# Residue replacements in a minibinder against a putative bacterial Fe-S protein

Target, a putative Fe-S protein from bacteria: MKVPVTPIGTVSELWRYPVKSMLGERCEALRMEARGVEGDRLFAVRDSKEKFGSGKSTRRFRKIEGLFRLQASYHHQVPHIRLPSGHVVAGDSPAVHQMLSEELGLPVVLAREEAISHLDAGPVHLITSASLAWLSSALPSVSIDARRFRPNLVIDVPGADLVEQAWLGKRLCVGKEVELEVCAATERCGMVASTQSDLPEEPSILRHIARQADLKFGVYARVVVPGTVHFHDSVVLGNGETRDLPPRC

Starting minibinder: NDEEEDKILKILQSDPEEIDEEQKKQLREYLKQGPSESMKSILKKFAEKMKSEFKDEVLKRIEAQ

Structure prediction before any mutation:
């Protein structure tokens, strides 16, 4: 009755990003739902033309460099934003909009998601320790850190290779109940090389990924079966068996 | 070289319709150097977003290699 499954690793880091394009928070557990990670990118900074603050400029997005110097974390379902000075402002404070505007150097407001999604190409972003090791092997003088890639999940997997790219189109069973389907390789931009927190600017990271991996590093997944992912949960790779067999986790 | 490729990758982060004449010169010079297949693929995707005549120039130079 069981579908053949391949054990692959364990969840080693869980991350949530309450405000689009700000730094996020490390978590002990994440709730997975149809939209993706609960609370993930529920908020964004909007400029005076209602564009969302982002790492790129498009019709709906405005590039705002200072966002990566801000850190957001939830306290009782409210994002709290830590400024570079160390000052923390609550996202429901009447002062938040003015303080963000002063920090970013343009008129903005903090706003909750409405009809237009704040999510990028997919709802759940994951990378592996094997992919991080692939980079650090190629760039031994550079301290490679998962934070540069803004993952929701880091999965501990043996080796030093871009292993998660082989998971495209396959199902991951995470812990007792969550099932994800890997749907796209993640295309990287200059943000992976940018300064953040204690991480210096490192152009070699983007250059290596461009030369050797077509700008692809990590994957996006969609949530097939909701539930909660915990630190140390086992991850099992499904082989994409036909629908005449029941799914397993 | 590494410095030139970093400049190219920075150009590839910008709006394809807003690249200036110095950036076009840098792209032309880079294309003469025979970029890797991965970099040619990235450049092709970038050029395909353009609506200017420079699009055709870039695509032609990639195909000539």
């Amino acid at each position: 009755m069981k579908v053949p499954v391949t054990p692959i690793g364990t969840v080693s880091e869980l991350w949530r990003y309450p405000v689009k394009s700000m730094l996020g928070e490390r978590c002990e557990a994440l709730r997975m739902e149809a939209r993706g990670v609960e609370g993930d990118r529920l908020f964004a900074v909007r400029d005076s033309k209602e564009k969302f603050g982002s790492g790129k400029s498009t019709r709906r997005f405005r590039k705002i460099e200072g966002l990566f110097r801000l850190q957001a974390s939830y306290h009782h379902q409210v994002p709290h934003i830590r400024l570079p000075s160390g000052h923390v402002v609550a996202g429901d404070s009447p002062a938040v909009h003015q303080m963000l505007s002063e920090e970013l150097g343009l008129p903005v407001v903090l706003a909750r998601e409405e009809a237009i999604s704040h999510l990028d190409a997919g709802p759940v972003h994951l990378i592996t320790s094997a992919s991080l090791a692939w980079l650090s092997s190629a760039l031994p003088s550079v301290s490679i850190d998962a934070r540069r890639f803004r993952p929701n999940l880091v999965i501990d997997v043996p080796g030093a290779d871009l292993v998660e790219q082989a998971w495209l189109g396959k199902r991951l069973c995470v812990g007792k109940e969550v099932e994800l389907e890997v749907c796209a390789a993640t295309e990287r931009c200059g943000m992976v090389a940018s300064t953040q927190s204690d991480l210096p600017e490192e152009p070699s990271i983007l250059r290596h990924i461009a030369r050797q991996a077509d700008l692809k590093f990590g994957v996006y997944a969609r949530v097939v079966v909701p539930g909660t992912v915990h630190f140390h949960d086992s991850v099992v790779l499904g082989n994409g068996e036909t629908r005449d067999l029941p799914p397993r986790c | 070289n590494d410095e030139e490729e970093d400049k190219i990758l920075k150009i590839l982060q910008s709006d394809p319709e807003e690249i200036d004449e110095e950036q076009k010169k840098q792209l032309r010079e880079y294309l003469k150097q025979g970029p890797s297949e991965s970099m040619k693929s990235i450049l092709k995707k970038f050029a395909e977003k353009m609506k200017s005549e420079f699009k055709d120039e870039v695509l032609k130079r990639i195909e000539a290699q």

All structures and outcomes were computed predictions, and none was tested by experiment.

## Ser36 to Met

Binder Ser36, a loop residue that grazed target Arg211, was replaced with Met. The variant scored level with the starting design, which remained the reference. Met36 lay against Arg211, but this extra contact apparently added little.

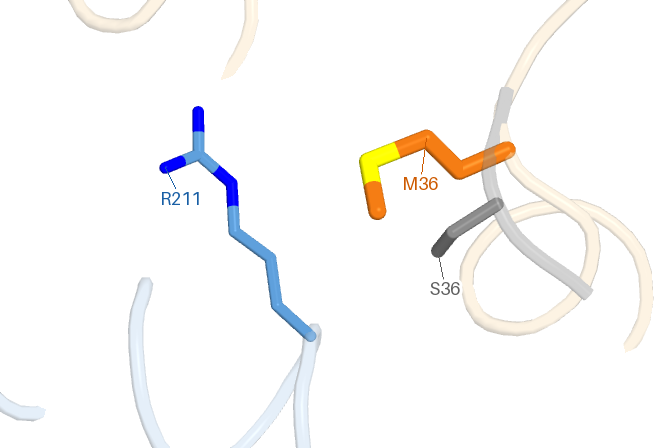
Ser36 to Met beside target Arg211, with the old side chain gray, the new one orange and the target blue. These views use one predicted model apiece and draw its polar contacts as dashes; some don't hold up in repeat predictions, and the text doesn't count them.

## Glu5 to Asp and Lys7 to Glu

In binder helix 1, Glu5 rested against target Arg207 and Arg211 and formed a salt bridge with the latter, while Lys7 had no lasting contact. Changing them to Asp and Glu gave a variant that scored above the reference and took its place. The shorter Asp5 kept the bridge and the Arg207 contact, and Glu7 stayed off the target. Binder Ser38 shifted a hydrogen bond from the backbone of target Asp214 to that of Arg211. Added negative charge may have suited the arginines, but neither replacement was tested alone.

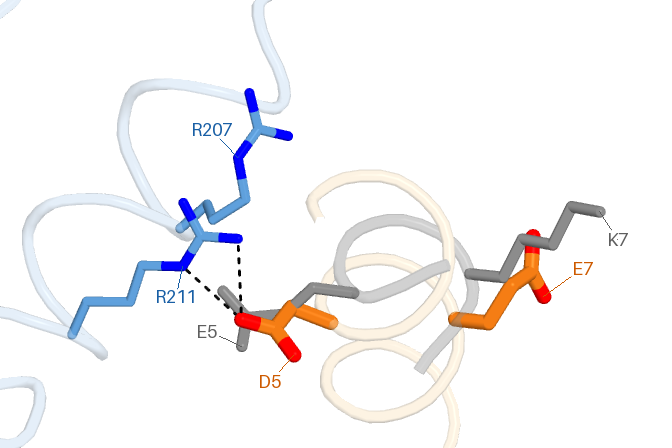
Glu5 to Asp and Lys7 to Glu, with target Arg207 and Arg211.

## Asp5 to Lys and Lys45 to Glu

Two binder charges were reversed: Asp5, paired with target Arg211, and Lys45 in helix 3, paired with target Glu187 and Asp214. The variant scored far below the reference. It could not be placed reliably on the target, plausibly because both new residues would face like charges.

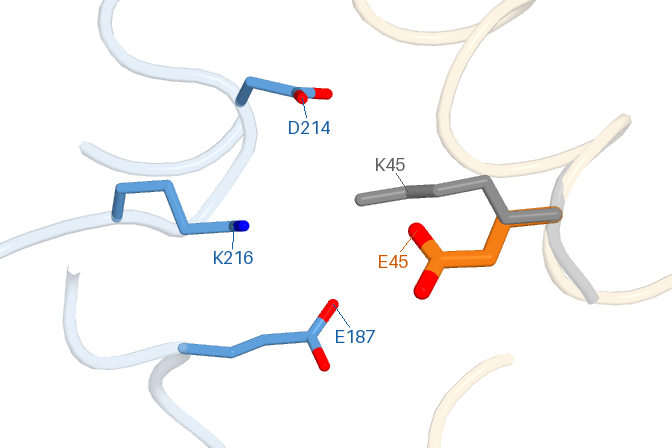
Lys45 to Glu, overlaid on the reference pose, with target Glu187, Asp214 and Lys216.

## Asp20 to Asn and Ser38 to Val

Binder Asp20, in a loop off the interface, became Asn. Ser38 in helix 3, which touched target Arg211 and hydrogen-bonded to its backbone, became Val. Together they scored below the reference. Val38 still touched Arg211 but had no hydroxyl for the bond, a likelier cause than the loop replacement, though the two were not separated.

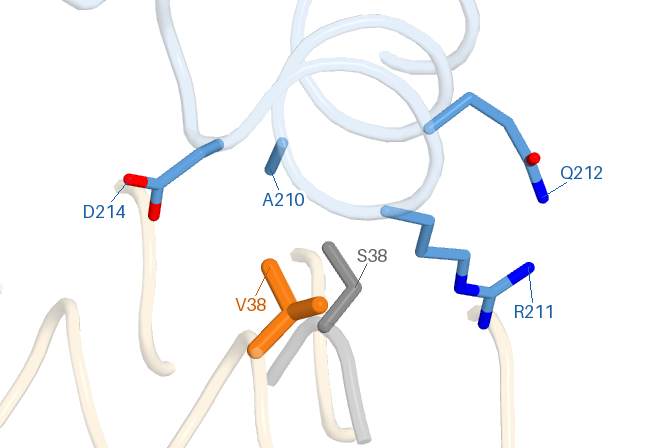
Ser38 to Val, with target Ala210, Arg211, Gln212 and Asp214.

## Asp6 to Glu and Met39 to Lys

Glu replaced binder Asp6, a helix 1 salt-bridge partner of target Arg207, and Lys replaced Met39, which brushed target Ala210 from helix 3. This pair scored far below the reference, and no dependable bound arrangement emerged. Either a longer acid or a new positive charge near the target's arginines could have been responsible.

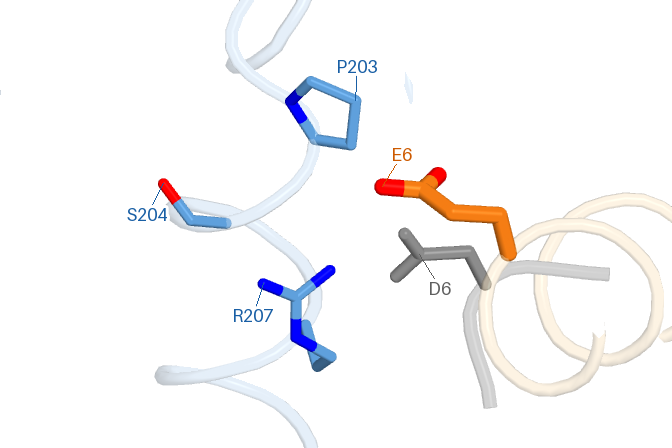
Asp6 to Glu, overlaid on the reference pose, with target Pro203, Ser204 and Arg207.

## Leu9 to Met and Ile42 to Met

Binder Leu9 in helix 1 sat against target Leu206, Arg207 and Ala210, and Ile42 in helix 3 against target Ala210 and Leu215. With Met at both positions, the design scored far below the reference. Met42 kept its partners, but Met9 reached only Arg207, and binder Ser38 lost its hydrogen bond. Flexible chains may have fitted this nonpolar patch less snugly than branched ones.

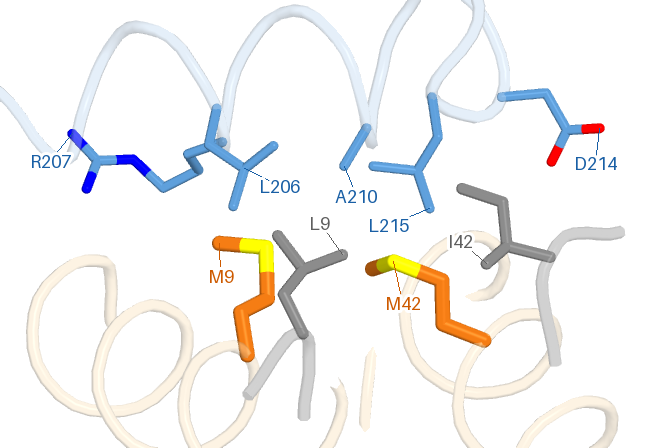
Leu9 to Met and Ile42 to Met, with target Leu206, Arg207, Ala210, Asp214 and Leu215.

## Asp2 to Glu and Lys10 to Ser

In binder helix 1, Asp2, which formed salt bridges with target Arg207 and Arg211, became Glu, and Lys10, which had no steady partner, became Ser. The result scored far below the reference. Glu2 retained both bridges and Ser10 stayed clear of the target, so the contacts did not explain the drop.

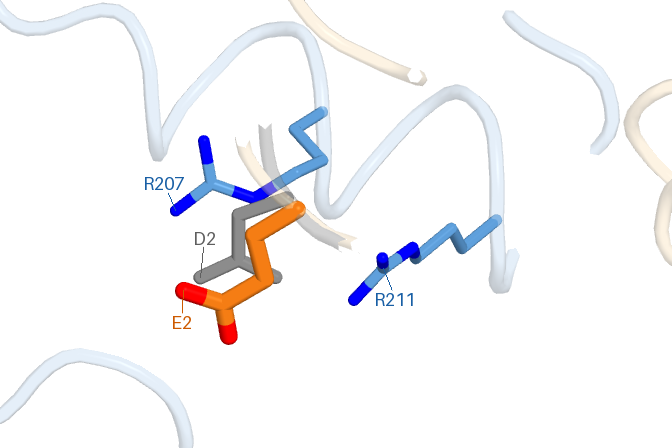
Asp2 to Glu, with target Arg207 and Arg211.

## Leu9 to Val

Binder Leu9, in contact with target Leu206, Arg207 and Ala210, was shortened to Val. The variant scored about the same as the reference and was not kept. Val9 touched only Leu206, while binder Gln13 moved its hydrogen bond from the backbone of target Gly190 to that of Arg188 and reached target Leu215. Such adjustments may have offset the lost packing.

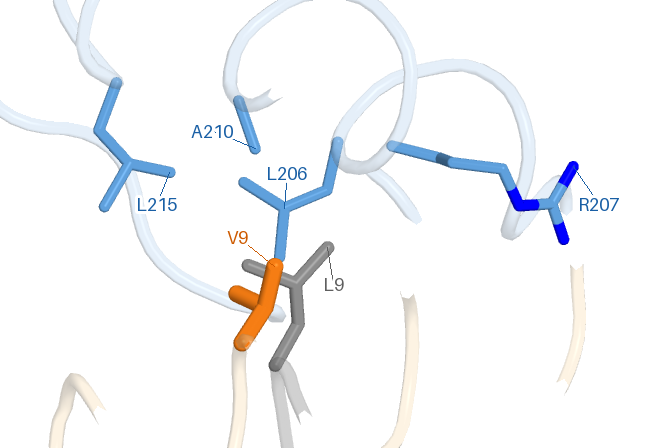
Leu9 to Val, with target Leu206, Arg207, Ala210 and Leu215.

## Ser38 to Tyr

Tyr replaced binder Ser38, the hydrogen-bond partner of the target Arg211 backbone. This single replacement scored far below the reference. Tyr38 lay against target Arg211 and Gln212 without making the bond. As with Val, extra bulk seemed a poor substitute for a hydroxyl held close to the helix.

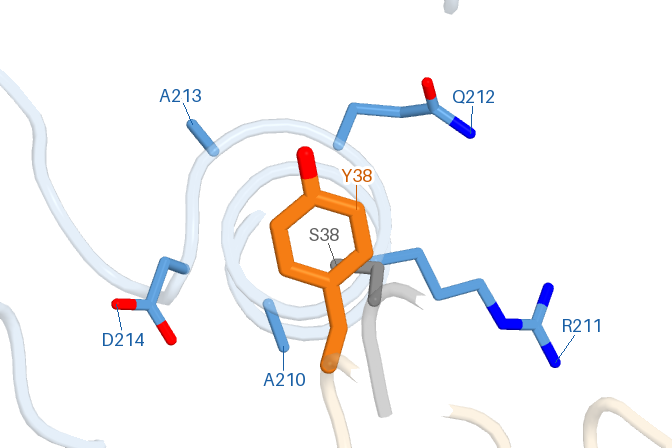
Ser38 to Tyr, with target Ala210 through Asp214.

## Asn1 to His and Asp2 to Glu

The binder's terminal Asn1, which skimmed target Arg211, became His, and Asp2, bridged to target Arg207 and Arg211, became Glu. The variant scored far below the reference. His1 made no steady contact, and Glu2 bridged only to Arg207. A second large drop with Glu2 suggested that the acid's length mattered, although another replacement accompanied it each time.

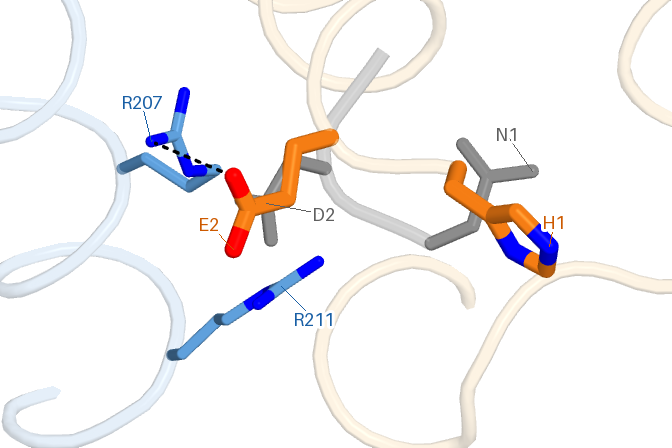
Asn1 to His and Asp2 to Glu, with target Arg207 and Arg211.

## Lys45 to Arg

Binder Lys45, salt-bridged to target Glu187 and Asp214 and close to target Lys216, was replaced with Arg. Scoring above the reference, this variant became the new one. Arg45 kept both bridges and added a hydrogen bond to the Asp214 backbone, though the like charge of Lys216 remained nearby. Its broad guanidinium group probably helped by engaging acids and backbone at once.

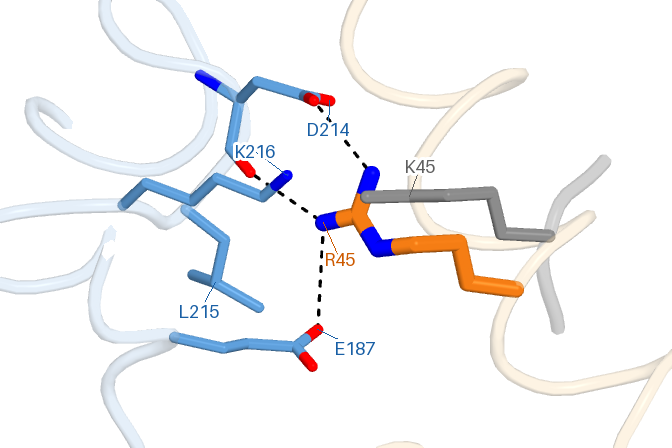
Lys45 to Arg, with target Glu187, Asp214, Leu215 and Lys216.

## Arg45 to His

Binder Arg45, which engaged target Glu187 and Asp214, was next exchanged for His. The design scored below the reference. His45 had no persistent target contact, presumably being too short and too weakly charged to hold the acids.

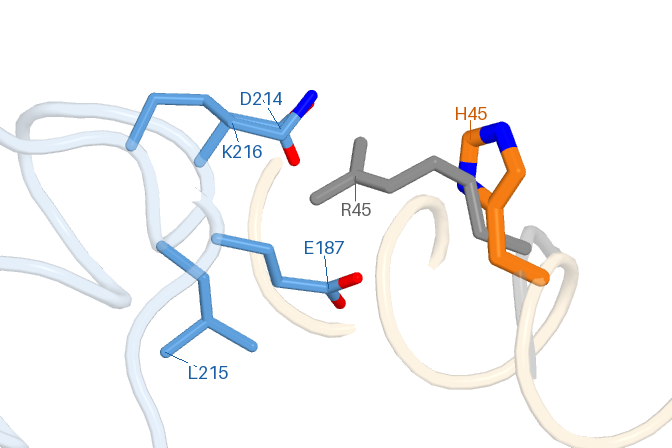
Arg45 to His, with target Glu187, Asp214, Leu215 and Lys216.

## Leu9 to Tyr

Tyr took the place of binder Leu9, which nestled against target Leu206, Arg207 and Ala210. It scored far below the reference. Tyr9 touched the same residues, but binder Gln13 lost its contacts with target Cys189 and Gly190, and new polar contacts elsewhere did not compensate. The large ring may have displaced helix 1, leaving Gln13 without the alternative partners it had found with Val9.

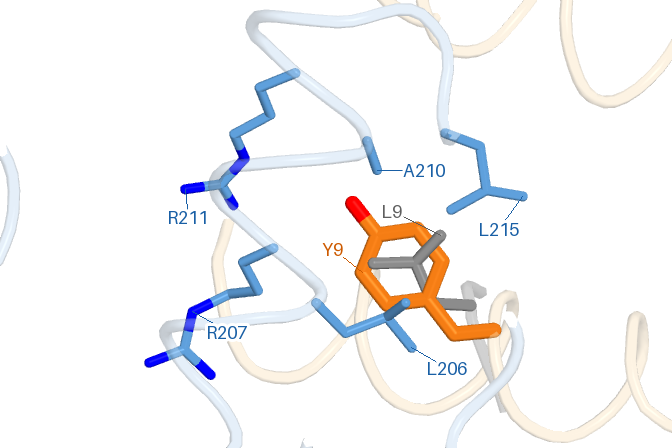
Leu9 to Tyr, with target Leu206, Arg207, Ala210, Arg211 and Leu215.

## Arg61 to Glu

Arg61 in binder helix 4, which had no steady target contact, became Glu. The variant scored on a par with the reference, which was retained. Glu61 also lay outside the interface, likely explaining why this charge reversal was tolerated.

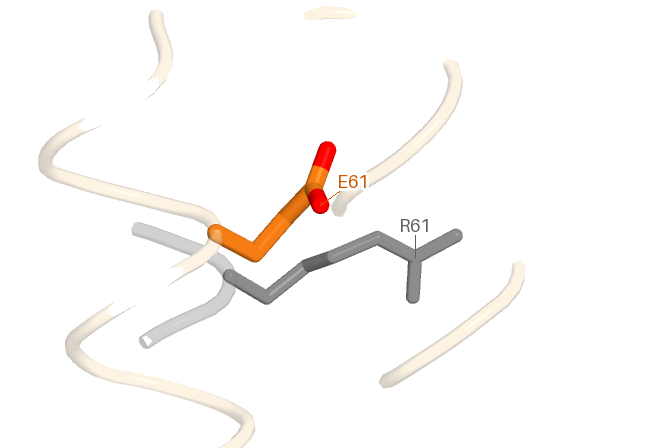
Arg61 to Glu, with no target residue near enough to draw.

## Asp2 to Tyr

Binder Asp2, the acid shared by target Arg207 and Arg211, was changed to Tyr. This variant scored far below the reference. The ring touched both arginines but could form neither salt bridge, suggesting that packing could not stand in for charge here.

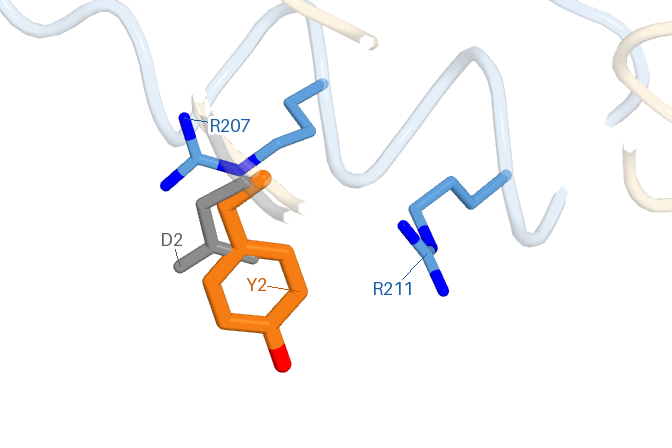
Asp2 to Tyr, with target Arg207 and Arg211.

## Asp56 to Glu

Asp56, a binder helix 4 residue without a target partner, was lengthened to Glu. The design scored roughly level with the reference and was set aside. Glu56 kept the charge and gained no contact, so the interface was probably unaffected.

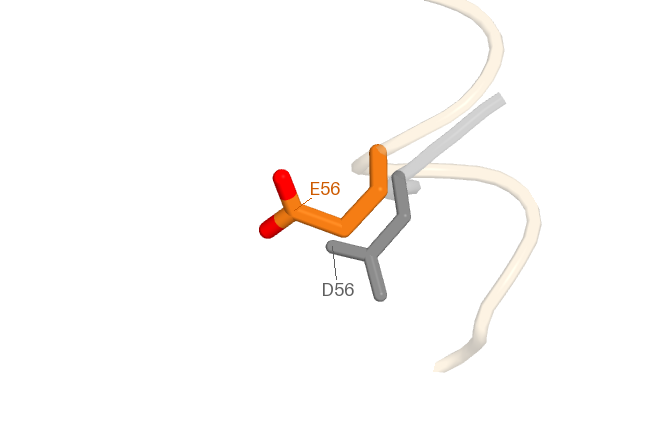
Asp56 to Glu, with no target residue within drawing range.

## Glu17 to Asp and Leu27 to Ile

Binder Glu17 in a loop and Leu27 in helix 2, neither in lasting contact with the target, became Asp and Ile. The variant scored much like the reference, which stood. Both new residues stayed off the interface and were presumably similar enough to preserve the fold.

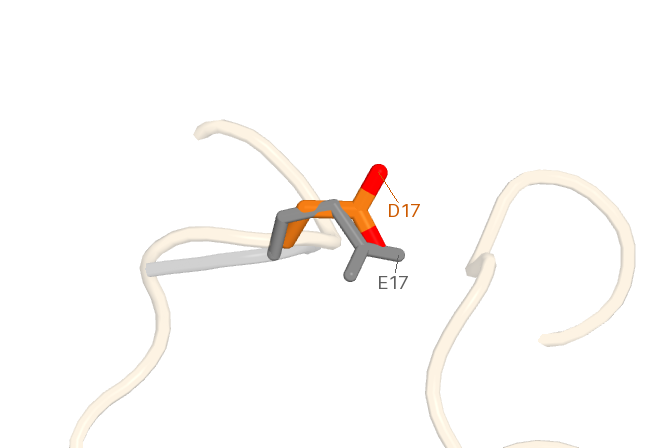
Glu17 to Asp, with no target residue close enough to show.

## Asp2 to Val and Ser38 to Tyr

Val replaced binder Asp2, bridged to target Arg207 and Arg211, and Tyr replaced Ser38, which in this reference hydrogen-bonded to the target Ala210 backbone. The combination scored far below the reference. Val2 touched Arg207 and Tyr38 touched Ala210 and Arg211, but the polar links were gone, as was the bridge from binder Asp5 to Arg211. Tyr38 alone had already caused a large drop, so the share due to Val2 was unclear.

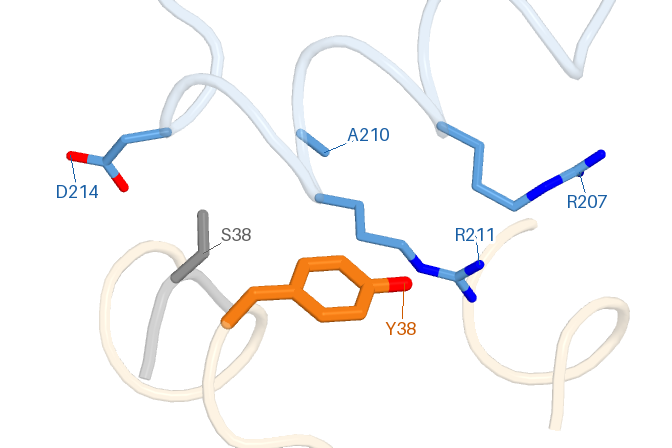
Ser38 to Tyr, with target Arg207, Ala210, Arg211 and Asp214.

## Glu5 to Asp, Lys7 to Glu and Lys45 to Arg together

The best design carried these three replacements and scored far above the start, with a confidently predicted interface.

Final sequence: NDEEDDEILKILQSDPEEIDEEQKKQLREYLKQGPSESMKSILKRFAEKMKSEFKDEVLKRIEAQ

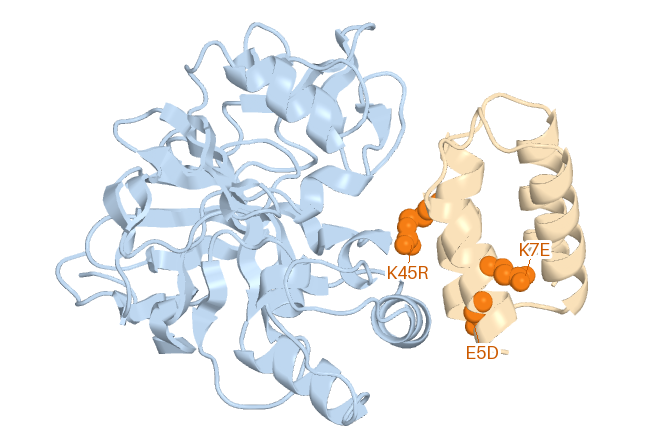
The final complex, with the target pale blue, the binder pale orange and side chains that differ from the start as orange spheres.

The predictions favored a binder that met this target with helices 1 and 3. On helix 1, short acids at positions 2, 5 and 6 paired with target Arg207 and Arg211, and Gln13 hydrogen-bonded to the target Gly190 backbone. Branched nonpolar residues, Leu or Val at binder position 9 and Ile at 42, covered the patch around target Leu206, Ala210 and Leu215. On helix 3, a small hydroxyl side chain at 38 reached the target backbone, Ser41 bonded to target Asp214, and a long positive residue at 45, preferably Arg, joined target Glu187 and Asp214. Binder Gln13 and Ser41 were never varied, and positions 5, 6 and 42 changed only alongside others, so those preferences were less certain.

The predictions disfavored aromatic rings at binder positions 2, 9 and 38, His at 45, and variants that lengthened the acids at 2 or 6, put Met at both 9 and 42, or reversed the charges at 5 and 45.